Mutating an antibody Fv against a Cellulomonas nucleotidyltransferase

The target is a nucleotidyltransferase from Cellulomonas: MQADDPRARPEHASRLRPSEALRLHRPEIADAIARHHGSDAHVVGSVARGDDDLDSDLDLMVTFAPGTDLFDLMDLIDELERITGVRVDILSSRGRGAVLEAARRDAVPL

The starting antibody Fv has these heavy-chain and light-chain variable domains: VH: QVQLVESGGGVVQPGRSLRLSCAASGFTFSSYAMHWVRQAPGKGLEWVAVIRYDESRKYYTDSVKGRFTISRDNSKNTLYLQMNTLRAEDTAVYYCARLNRYLPDDGYDSTDVWGKGTTVTVSS VL: DIQMTQSPSSLSASVGDRVTITCRASQSIYAIYNWYQQKPGKAPKLLIYAEDNRESGVPSRFSGSGSGTDFTLTISSLQPEDFATYYCQQDGYPSVTFGGGTKVEIK

Predicted complex (target, then binder):
């Protein structure tokens, strides 16, 4: 856990929607995912649907290499939040059930 | 055969400290993430803290952050919870628990082994 | 943050009844769910992991399923030994969160 809210932008900078943050930082986001052994990343949720707002999360679906654990996921989320200045949630593509099926229908390649 | 046994609970006054221990046997302790889950009297389960197999990462629920420290000694197959600045709301049975890592091998994360619990009572 | 709402908080049923317990998450994106059984004075036991997989030794009358944000545990024919409190849990960082529990009483 960080001492300050890492998701907050400095008060002197304009706040960004997750879609705008994604556009500005896409190469850095892709690089961070790869360094954490993720691949085949997709945008899901409100950003993928085109209806995100300032309170929305950047929701990603990622395929992780075998051996990736909970803490690797926590580290990636923390890094992506530092890069983007917005909240980030990650769904593993290896999950199953109704949530993954719905996420796949919305999914747009990163 | 797989077993977790907690100890170190007791009755203490607010503001005091306790250290809980959990002895693990019957599995390769150093291969698993471990966590503490607590249950206040008559209440549900509350996750408290988790620690990576190699101690490189620790994470805490907000209500205990800065007061509790999870640690482990893999050479002794023992998990610890140092609880400082105890408050009445920390009164609970504390369970030591093994996290079955599912990502990405089996796609799931579950708490498949629980200890019997140790009781902590914080009262004046 | 994901919050878990479990219902009902308690129920009474007869031996042989079909019992359904529901857990609802506040968000639909992150749905890896487990179910636990806890008998009075005992530690919880894992029943169902990853929505619909029975843990080893769990009777086939226990089943899990999910739809959107709603996840259910079903006991197809309640037995006297099924008197317990049942908890759902969503796994994963940062949402290792338990539901509030459902106490099942045999009528």
């Amino acid at each position: 856990m960080q001492a300050d809210d890492p998701r907050a932008r400095p008060e002197h900078a304009s706040r960004l929607r997750p879609s705008e943050a994604l556009r500005l930082h896409r190469p850095e986001i892709a690089d961070a995912i790869a360094r954490h052994h993720g691949s085949d990343a997709h945008v899901v949720g409100s950003v993928a649907r085109g209806d995100d707002d300032l309170d929305s999360d950047l929701d990603l679906m990622v395929t992780f290499a075998p051996g990736t654990d909970l803490f690797d996921l926590m580290d990636l989320i923390d890094e992506l939040e530092r890069i983007t200045g917005v909240r980030v949630d990650i769904l593993s593509s290896r999950g199953r059930g109704a949530v993954l099926e719905a996420a796949r229908r919305d999914a747009v390649p990163l | 055969q797989v077993q977790l046994v907690e100890s170190g609970g007791g009755v203490v006054q607010p503001g005091r400290s306790l250290r809980l221990s959990c002895a693990a046997s019957g599995f390769t302790f150093s291969s698993y993430a471990m966590h503490w889950v607590r249950q206040a009297p008559g209440k549900g389960l509350e996750w408290v803290a988790v620690i990576r197999y190699d101690e490189s990462r620790k994470y805490y629920t907000d209500s205990v952050k800065g007061r509790f420290t999870i640690s482990r000694d893999n050479s002794k197959n023992t998990l610890y919870l140092q609880m400082n600045t105890l408050r009445a709301e920390d009164t609970a049975v504390y369970y030591c628990a093994r996290l079955n890592r599912y990502l990405p091998d089996d796609g799931y994360d579950s708490t498949d082994v629980w200890g019997k619990g140790t009781t902590v009572t914080v009262s004046s | 943050d994901i919050q878990m709402t479990q219902s009902p908080s308690s129920l009474s049923a007869s031996v042989g009844d079909r019992v359904t317990i529901t857990c609802r998450a506040s968000q639909s994106i992150y749905a890896i769910y487990n179910w636990y059984q806890q008998k009075p004075g005992k530690a919880p036991k894992l029943l169902i992991y990853a929505e619909d997989n029975r843990e080893s030794g769990v009777p086939s009358r226990f089943s899990g399923s999910g739809s959107g944000t709603d996840f259910t545990l079903t006991i197809s024919s309640l037995q006297p030994e099924d008197f317990a409190t049942y908890y759902c849990q969503q796994d994963g960082y940062p949402s290792v969160t338990f539901g509030g529990g459902t106490k099942v009483e045999i009528k």

The site centres on a target helix bearing hydrophobic Leu70, Phe71 and Met74, flanked by acidic Asp69 and Asp75, with Leu91 on a nearby strand. Numbering runs sequentially along each chain, without an antibody scheme. All structures and effects on binding here are computed, not measured.

Trial 1 puts heavy-chain L99V and Y108S into the starting Fv, our initial working design, for a predicted loss. The original residues only graze target Leu70 and Arg96, respectively, and the variant cannot be placed reliably, so contacts do not explain the result.

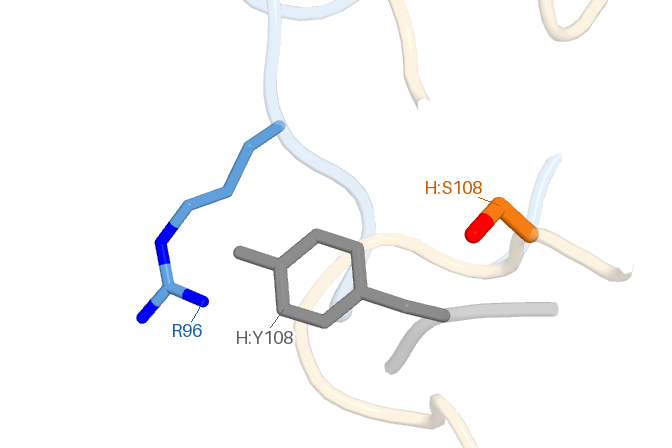
Heavy-chain Y108S near target Arg96, with the old side chain gray, the new one orange and the target blue. Each close-up shows one of several predicted models, with close polar atoms joined by dashes; some don't hold up in repeat predictions, and the text doesn't count them.

In trial 2, light-chain Q27M and Y30D leave predicted binding about level. Position 30 loosens its hold on target Leu91, while light-chain Ile29 settles against target Val44, Leu91 and Ala103, perhaps compensating. Ties, like losses, are not carried forward.

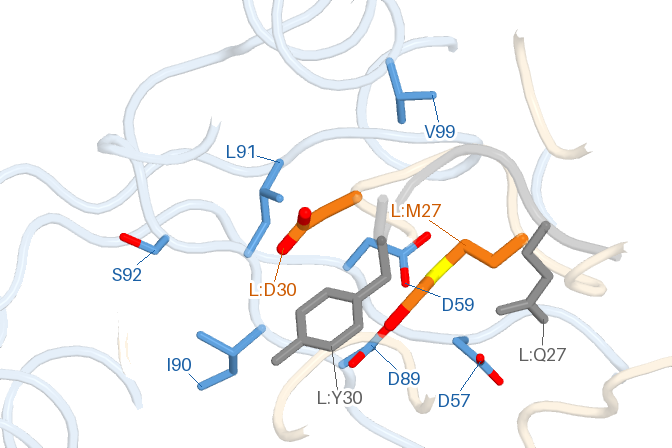
Light-chain Y30D and Q27M near target Asp57, Asp59, Leu91 and Val99.

Trial 3, light-chain G92S and Y93F, also makes little predicted difference. Phe93 keeps target Leu70 and Met74 and adds Phe71, but the pose shifts and heavy-chain contacts with the same helix are lost, suggesting an even trade.

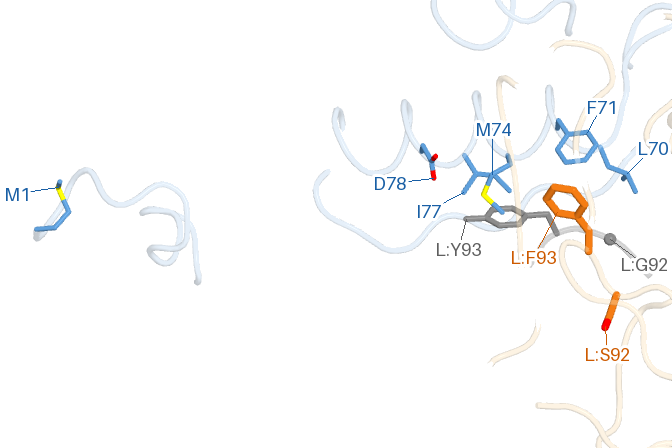
Light-chain Y93F and G92S near target Leu70, Phe71 and Met74.

With heavy-chain Y53S and P104V in trial 4, the modelled interface improves. Pro104 only brushes target Thr68, whereas Val104 nestles among Phe64, Thr68, Asp69, Leu73 and Ser92 in a shifted pose, making a backbone hydrogen bond with Thr68. Valine's branched side chain and free backbone NH plausibly suit this spot, though Ser53, clear of the target, may contribute. Both mutations join the working design.

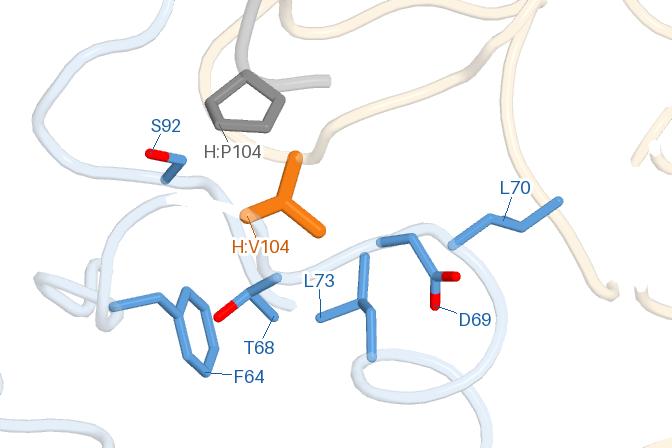
Heavy-chain P104V among target Phe64, Thr68 and Leu73, with the old binder laid onto the new pose.

Trial 5 combines heavy-chain I51P with light-chain Y93E and is predicted to destabilize the complex severely. No trustworthy pose emerges. Glutamate may be unwelcome where tyrosine meets target Leu70 and Met74, or proline may distort the binder's backbone.

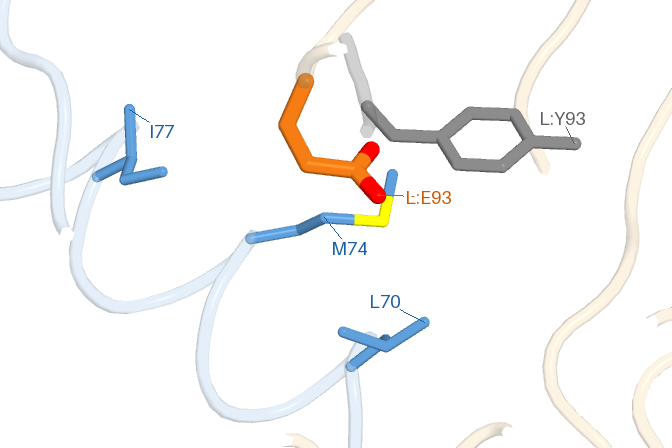
Light-chain Y93E near target Leu70, Met74 and Ile77.

Heavy-chain R52N and Y59V, in trial 6, bring a large predicted loss. Arg52 forms salt bridges with target Asp69 and Asp72, while Tyr59 lies against Phe71 and Met74 and hydrogen-bonds to Asp75. The variant's placement is uncertain, but neutral asparagine cannot replace those salt bridges.

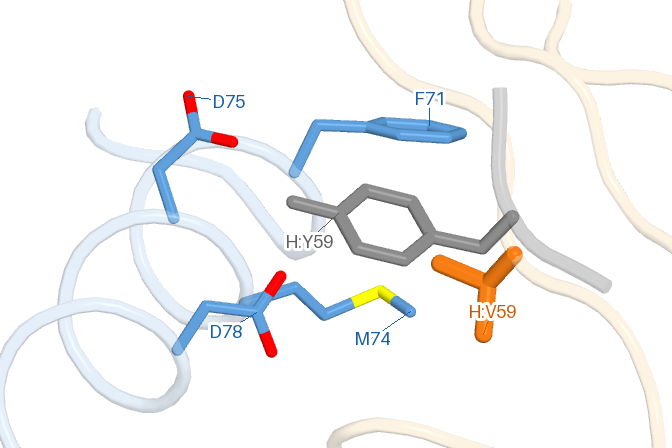
Heavy-chain Y59V near target Phe71, Met74 and Asp75, overlaid on the earlier pose.

Trial 7 makes heavy-chain R52L and light-chain Q27K, Y30V and Y93M, and is expected to give a weaker binder. Leu52 retains target Phe71 but no salt bridges, and Met93 retains Met74 but not Leu70. Val30 gives up the broad patch that Tyr30 now covers, including target Val44, Asp59 and Leu91. Any of these losses could matter.

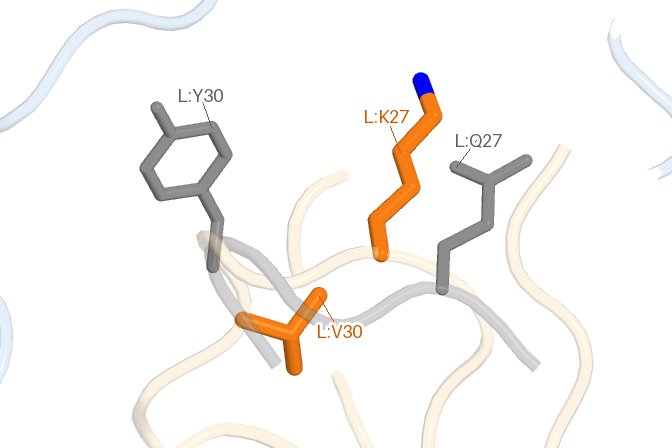
Light-chain Y30V and Q27K, with the old binder laid onto the new pose.

In trial 8, heavy-chain L103F and D109E with light-chain Y93A and S95R produce no clear predicted change. Phe103 meets target Gly67 and Asp69 as leucine does, while Ala93 sheds most of tyrosine's helix contact. Arg95 pairs with target Glu81 and Asp89 but approaches the like charge of Arg87, so benefits and costs may cancel.

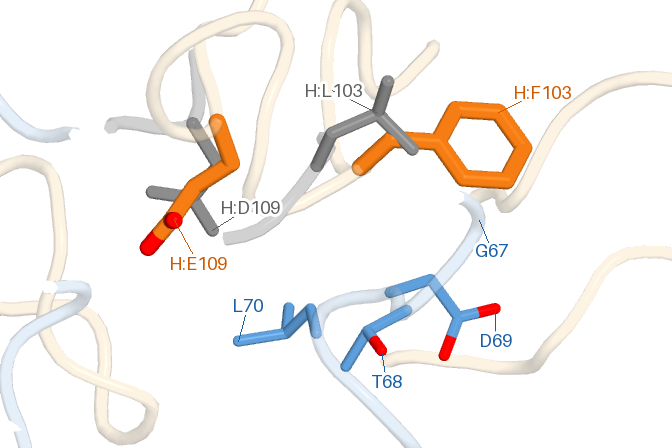
Heavy-chain L103F and D109E near target Gly67, Asp69 and Leu70.

Trial 9 introduces heavy-chain A33S and light-chain I29A, Y30F and P94Y, and the modelled interface deteriorates. The pose moves, and Phe30 leaves tyrosine's patch for target Leu73, losing the hydrogen bond to the Gly45 backbone. The missing hydroxyl may matter, but heavy-chain hydrogen bonds to target Leu70 and Asp75 also vanish.

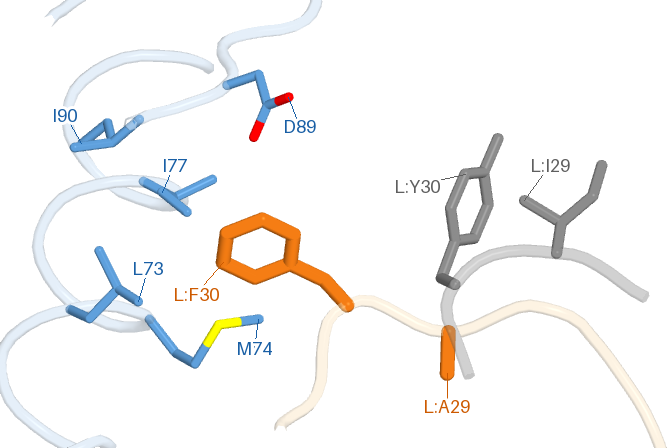
Light-chain Y30F and I29A near target Leu73 and Asp89, with the old binder laid onto the new pose.

Heavy-chain V50E and D109I give a predicted loss in trial 10. Ile109 gains contact with target Leu70, but Glu50 abandons Phe71, an aromatic ring that probably suits valine better than a carboxylate. Light-chain Tyr30 also slips off target Val44 and Ala103.

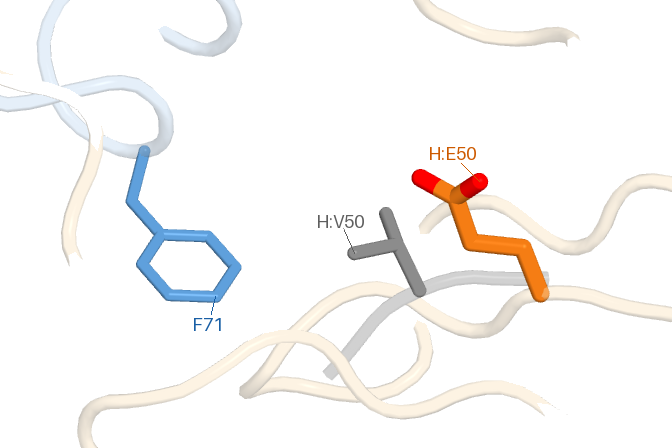
Heavy-chain V50E beside target Phe71.

Trial 11, heavy-chain R57K and Y59I, is predicted to stabilize the complex. Lys57 preserves the salt bridge to target Asp75, and Ile59 covers Phe71 and Met74 without tyrosine's hydrogen bonds, suggesting that hydrophobic contact suffices there. As the pose adjusts, heavy-chain Arg101 reaches target Leu70 and light-chain Tyr49 reaches target Arg96. The working design takes both mutations.

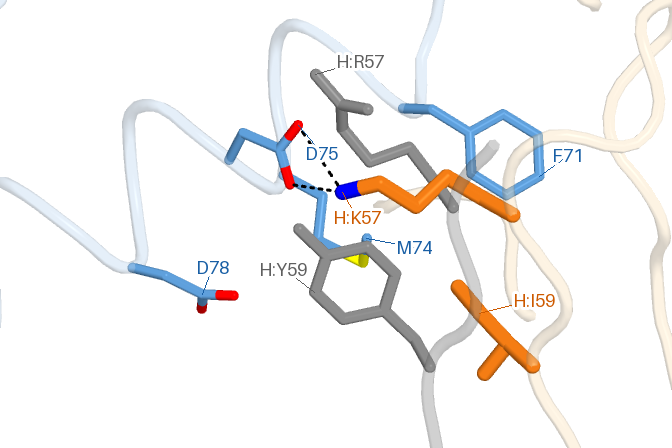
Heavy-chain Y59I and R57K near target Phe71, Met74 and Asp75.

With heavy-chain R52K, L103G and D105H plus light-chain I29K in trial 12, the modelled interface deteriorates sharply. Lys52 keeps both salt bridges and His105 adds target Ala65 and Pro66, but Gly103 loses Asp69, and the recently gained Leu70 and Arg96 contacts disappear. Glycine may loosen the loop, although these mixed changes hardly explain so large a drop.

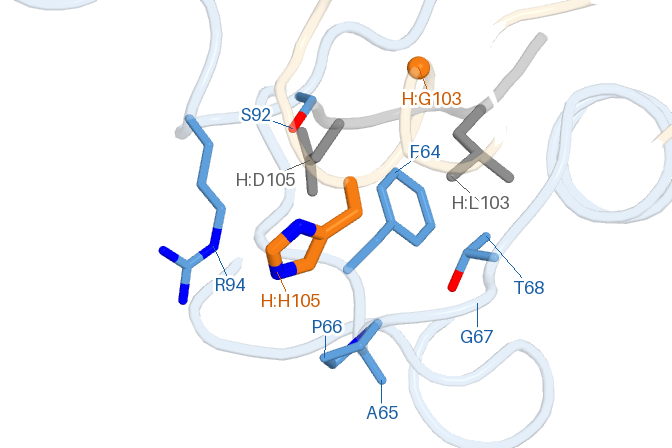
Heavy-chain D105H and L103G near target Ala65, Pro66, Ser92 and Arg94.

Trial 13 pairs heavy-chain D105E with light-chain Y30P, and a weaker binder is expected. Glu105 draws back from target Arg94. Pro30 holds only target Leu91, apparently too small to span Asp59, Val99 and Ala103 as tyrosine does, and a backbone hydrogen bond to Asp89 goes too.

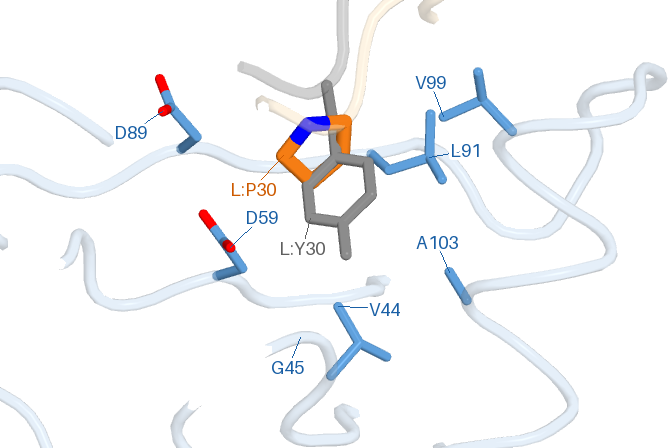
Light-chain Y30P near target Asp59, Asp89, Leu91 and Ala103.

In trial 14, heavy-chain Y32D, S53K and D106E with light-chain Y93V yield a predicted gain. Tyr93 by now touches target Leu73 and Ile77; Val93 adds Leu70 and Met74, suggesting a better fit to this hydrophobic face. Glu106 only skims target Arg94, and Asp32 and Lys53 make no lasting contact, but heavy-chain Val104 and Asp105 gain backbone hydrogen bonds to target Ser92 and Arg94. Credit cannot be divided, and all four mutations are kept.

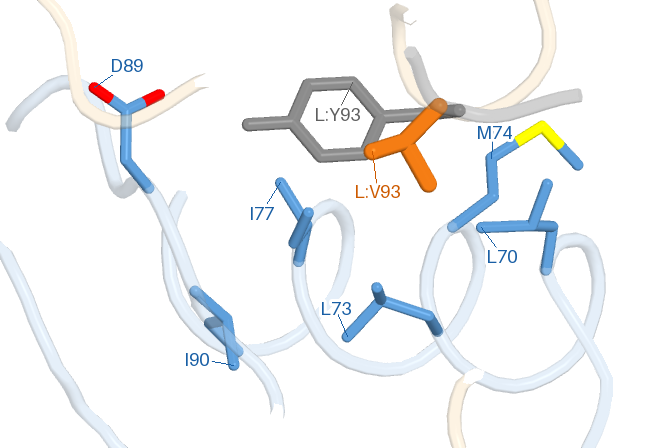
Light-chain Y93V among target Leu70, Leu73, Met74 and Ile77.

Trial 15, heavy-chain R52S, Y102I and D105M with light-chain P94V, is predicted to destabilize the complex greatly. It removes Arg52's charge, the aspartate that hydrogen-bonds to target Gly67, and a proline resting on target Phe71 and Met74. Without a dependable pose, the cause stays open.

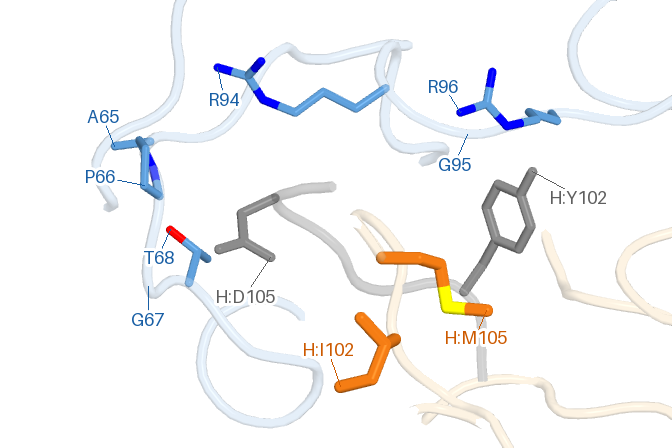
Heavy-chain D105M and Y102I near target Pro66, Gly67 and Arg94, overlaid on the earlier pose.

Light-chain I29Q and Y30W, in trial 16, are expected to make a much weaker binder. Trp30 covers most of tyrosine's patch and hydrogen-bonds to target Asp59, so local contacts explain little. Its bulk may strain the fit elsewhere, since heavy-chain Asp105 loses packing against target Gly67 and Thr68, and light-chain Glu51 against target Ala98.

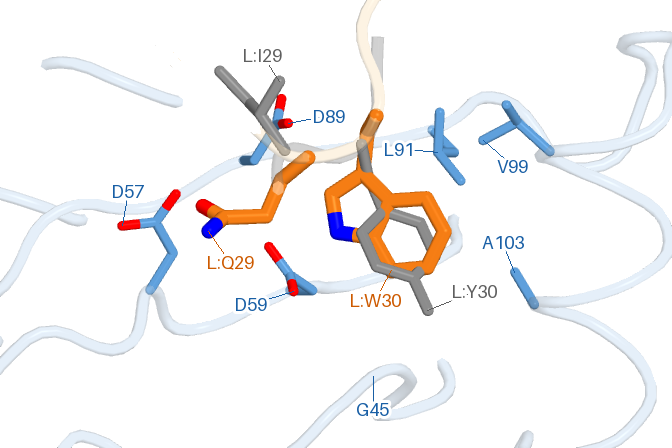
Light-chain Y30W and I29Q near target Gly45, Asp59, Leu91 and Val99.

Trial 17 makes heavy-chain R52L and L103P, with a steep predicted loss. Leu52 cannot form arginine's salt bridges to target Asp69 and Asp72. Leu103 scarcely meets target Ser92, but proline could reshape the loop beside heavy-chain Val104. Both readings are tentative because the pose is unresolved.

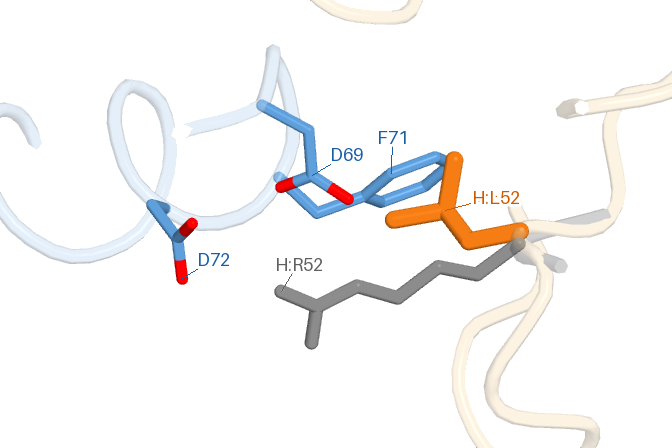
Heavy-chain R52L near target Asp69, Phe71 and Asp72, overlaid on the earlier pose.

The best design is the one from trial 14, a large predicted gain over the start. It carries heavy-chain Y32D, Y53K, R57K, Y59I, P104V and D106E, and light-chain Y93V: VH: QVQLVESGGGVVQPGRSLRLSCAASGFTFSSDAMHWVRQAPGKGLEWVAVIRKDESKKIYTDSVKGRFTISRDNSKNTLYLQMNTLRAEDTAVYYCARLNRYLVDEGYDSTDVWGKGTTVTVSS VL: DIQMTQSPSSLSASVGDRVTITCRASQSIYAIYNWYQQKPGKAPKLLIYAEDNRESGVPSRFSGSGSGTDFTLTISSLQPEDFATYYCQQDGVPSVTFGGGTKVEIK

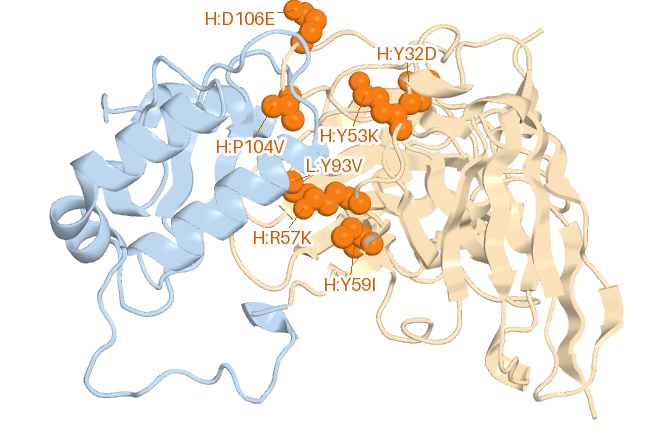
The final complex, with the target pale blue, the binder pale orange and the mutated side chains as orange spheres.

The predictions favor a binder that covers the target helix with compact hydrophobic side chains and meets its acids with positive charges. Heavy-chain Val50 and Ile59 and light-chain Val93 and Pro94 cover the face from target Leu70 to Ile77. Heavy-chain Arg52 pairs with target Asp69 and Asp72, and heavy-chain Lys57 with target Asp75. Beside the helix, the models favor heavy-chain Val104 tucked against target Phe64 and Leu73, with heavy-chain Asp105 hydrogen-bonding to the neighbouring loops. Light-chain Tyr30 spans the patch around target Leu91, and light-chain Glu51 hydrogen-bonds to the backbone of target Ala98 and Val99.

The predictions disfavor glutamate facing the hydrophobic helix, and glycine or proline at heavy-chain position 103. Every variant replacing heavy-chain Arg52 fares worse, even with lysine, as does every variant replacing light-chain Tyr30 once it occupies its broad patch. Because the mutations always come in groups, each of these preferences remains an inference.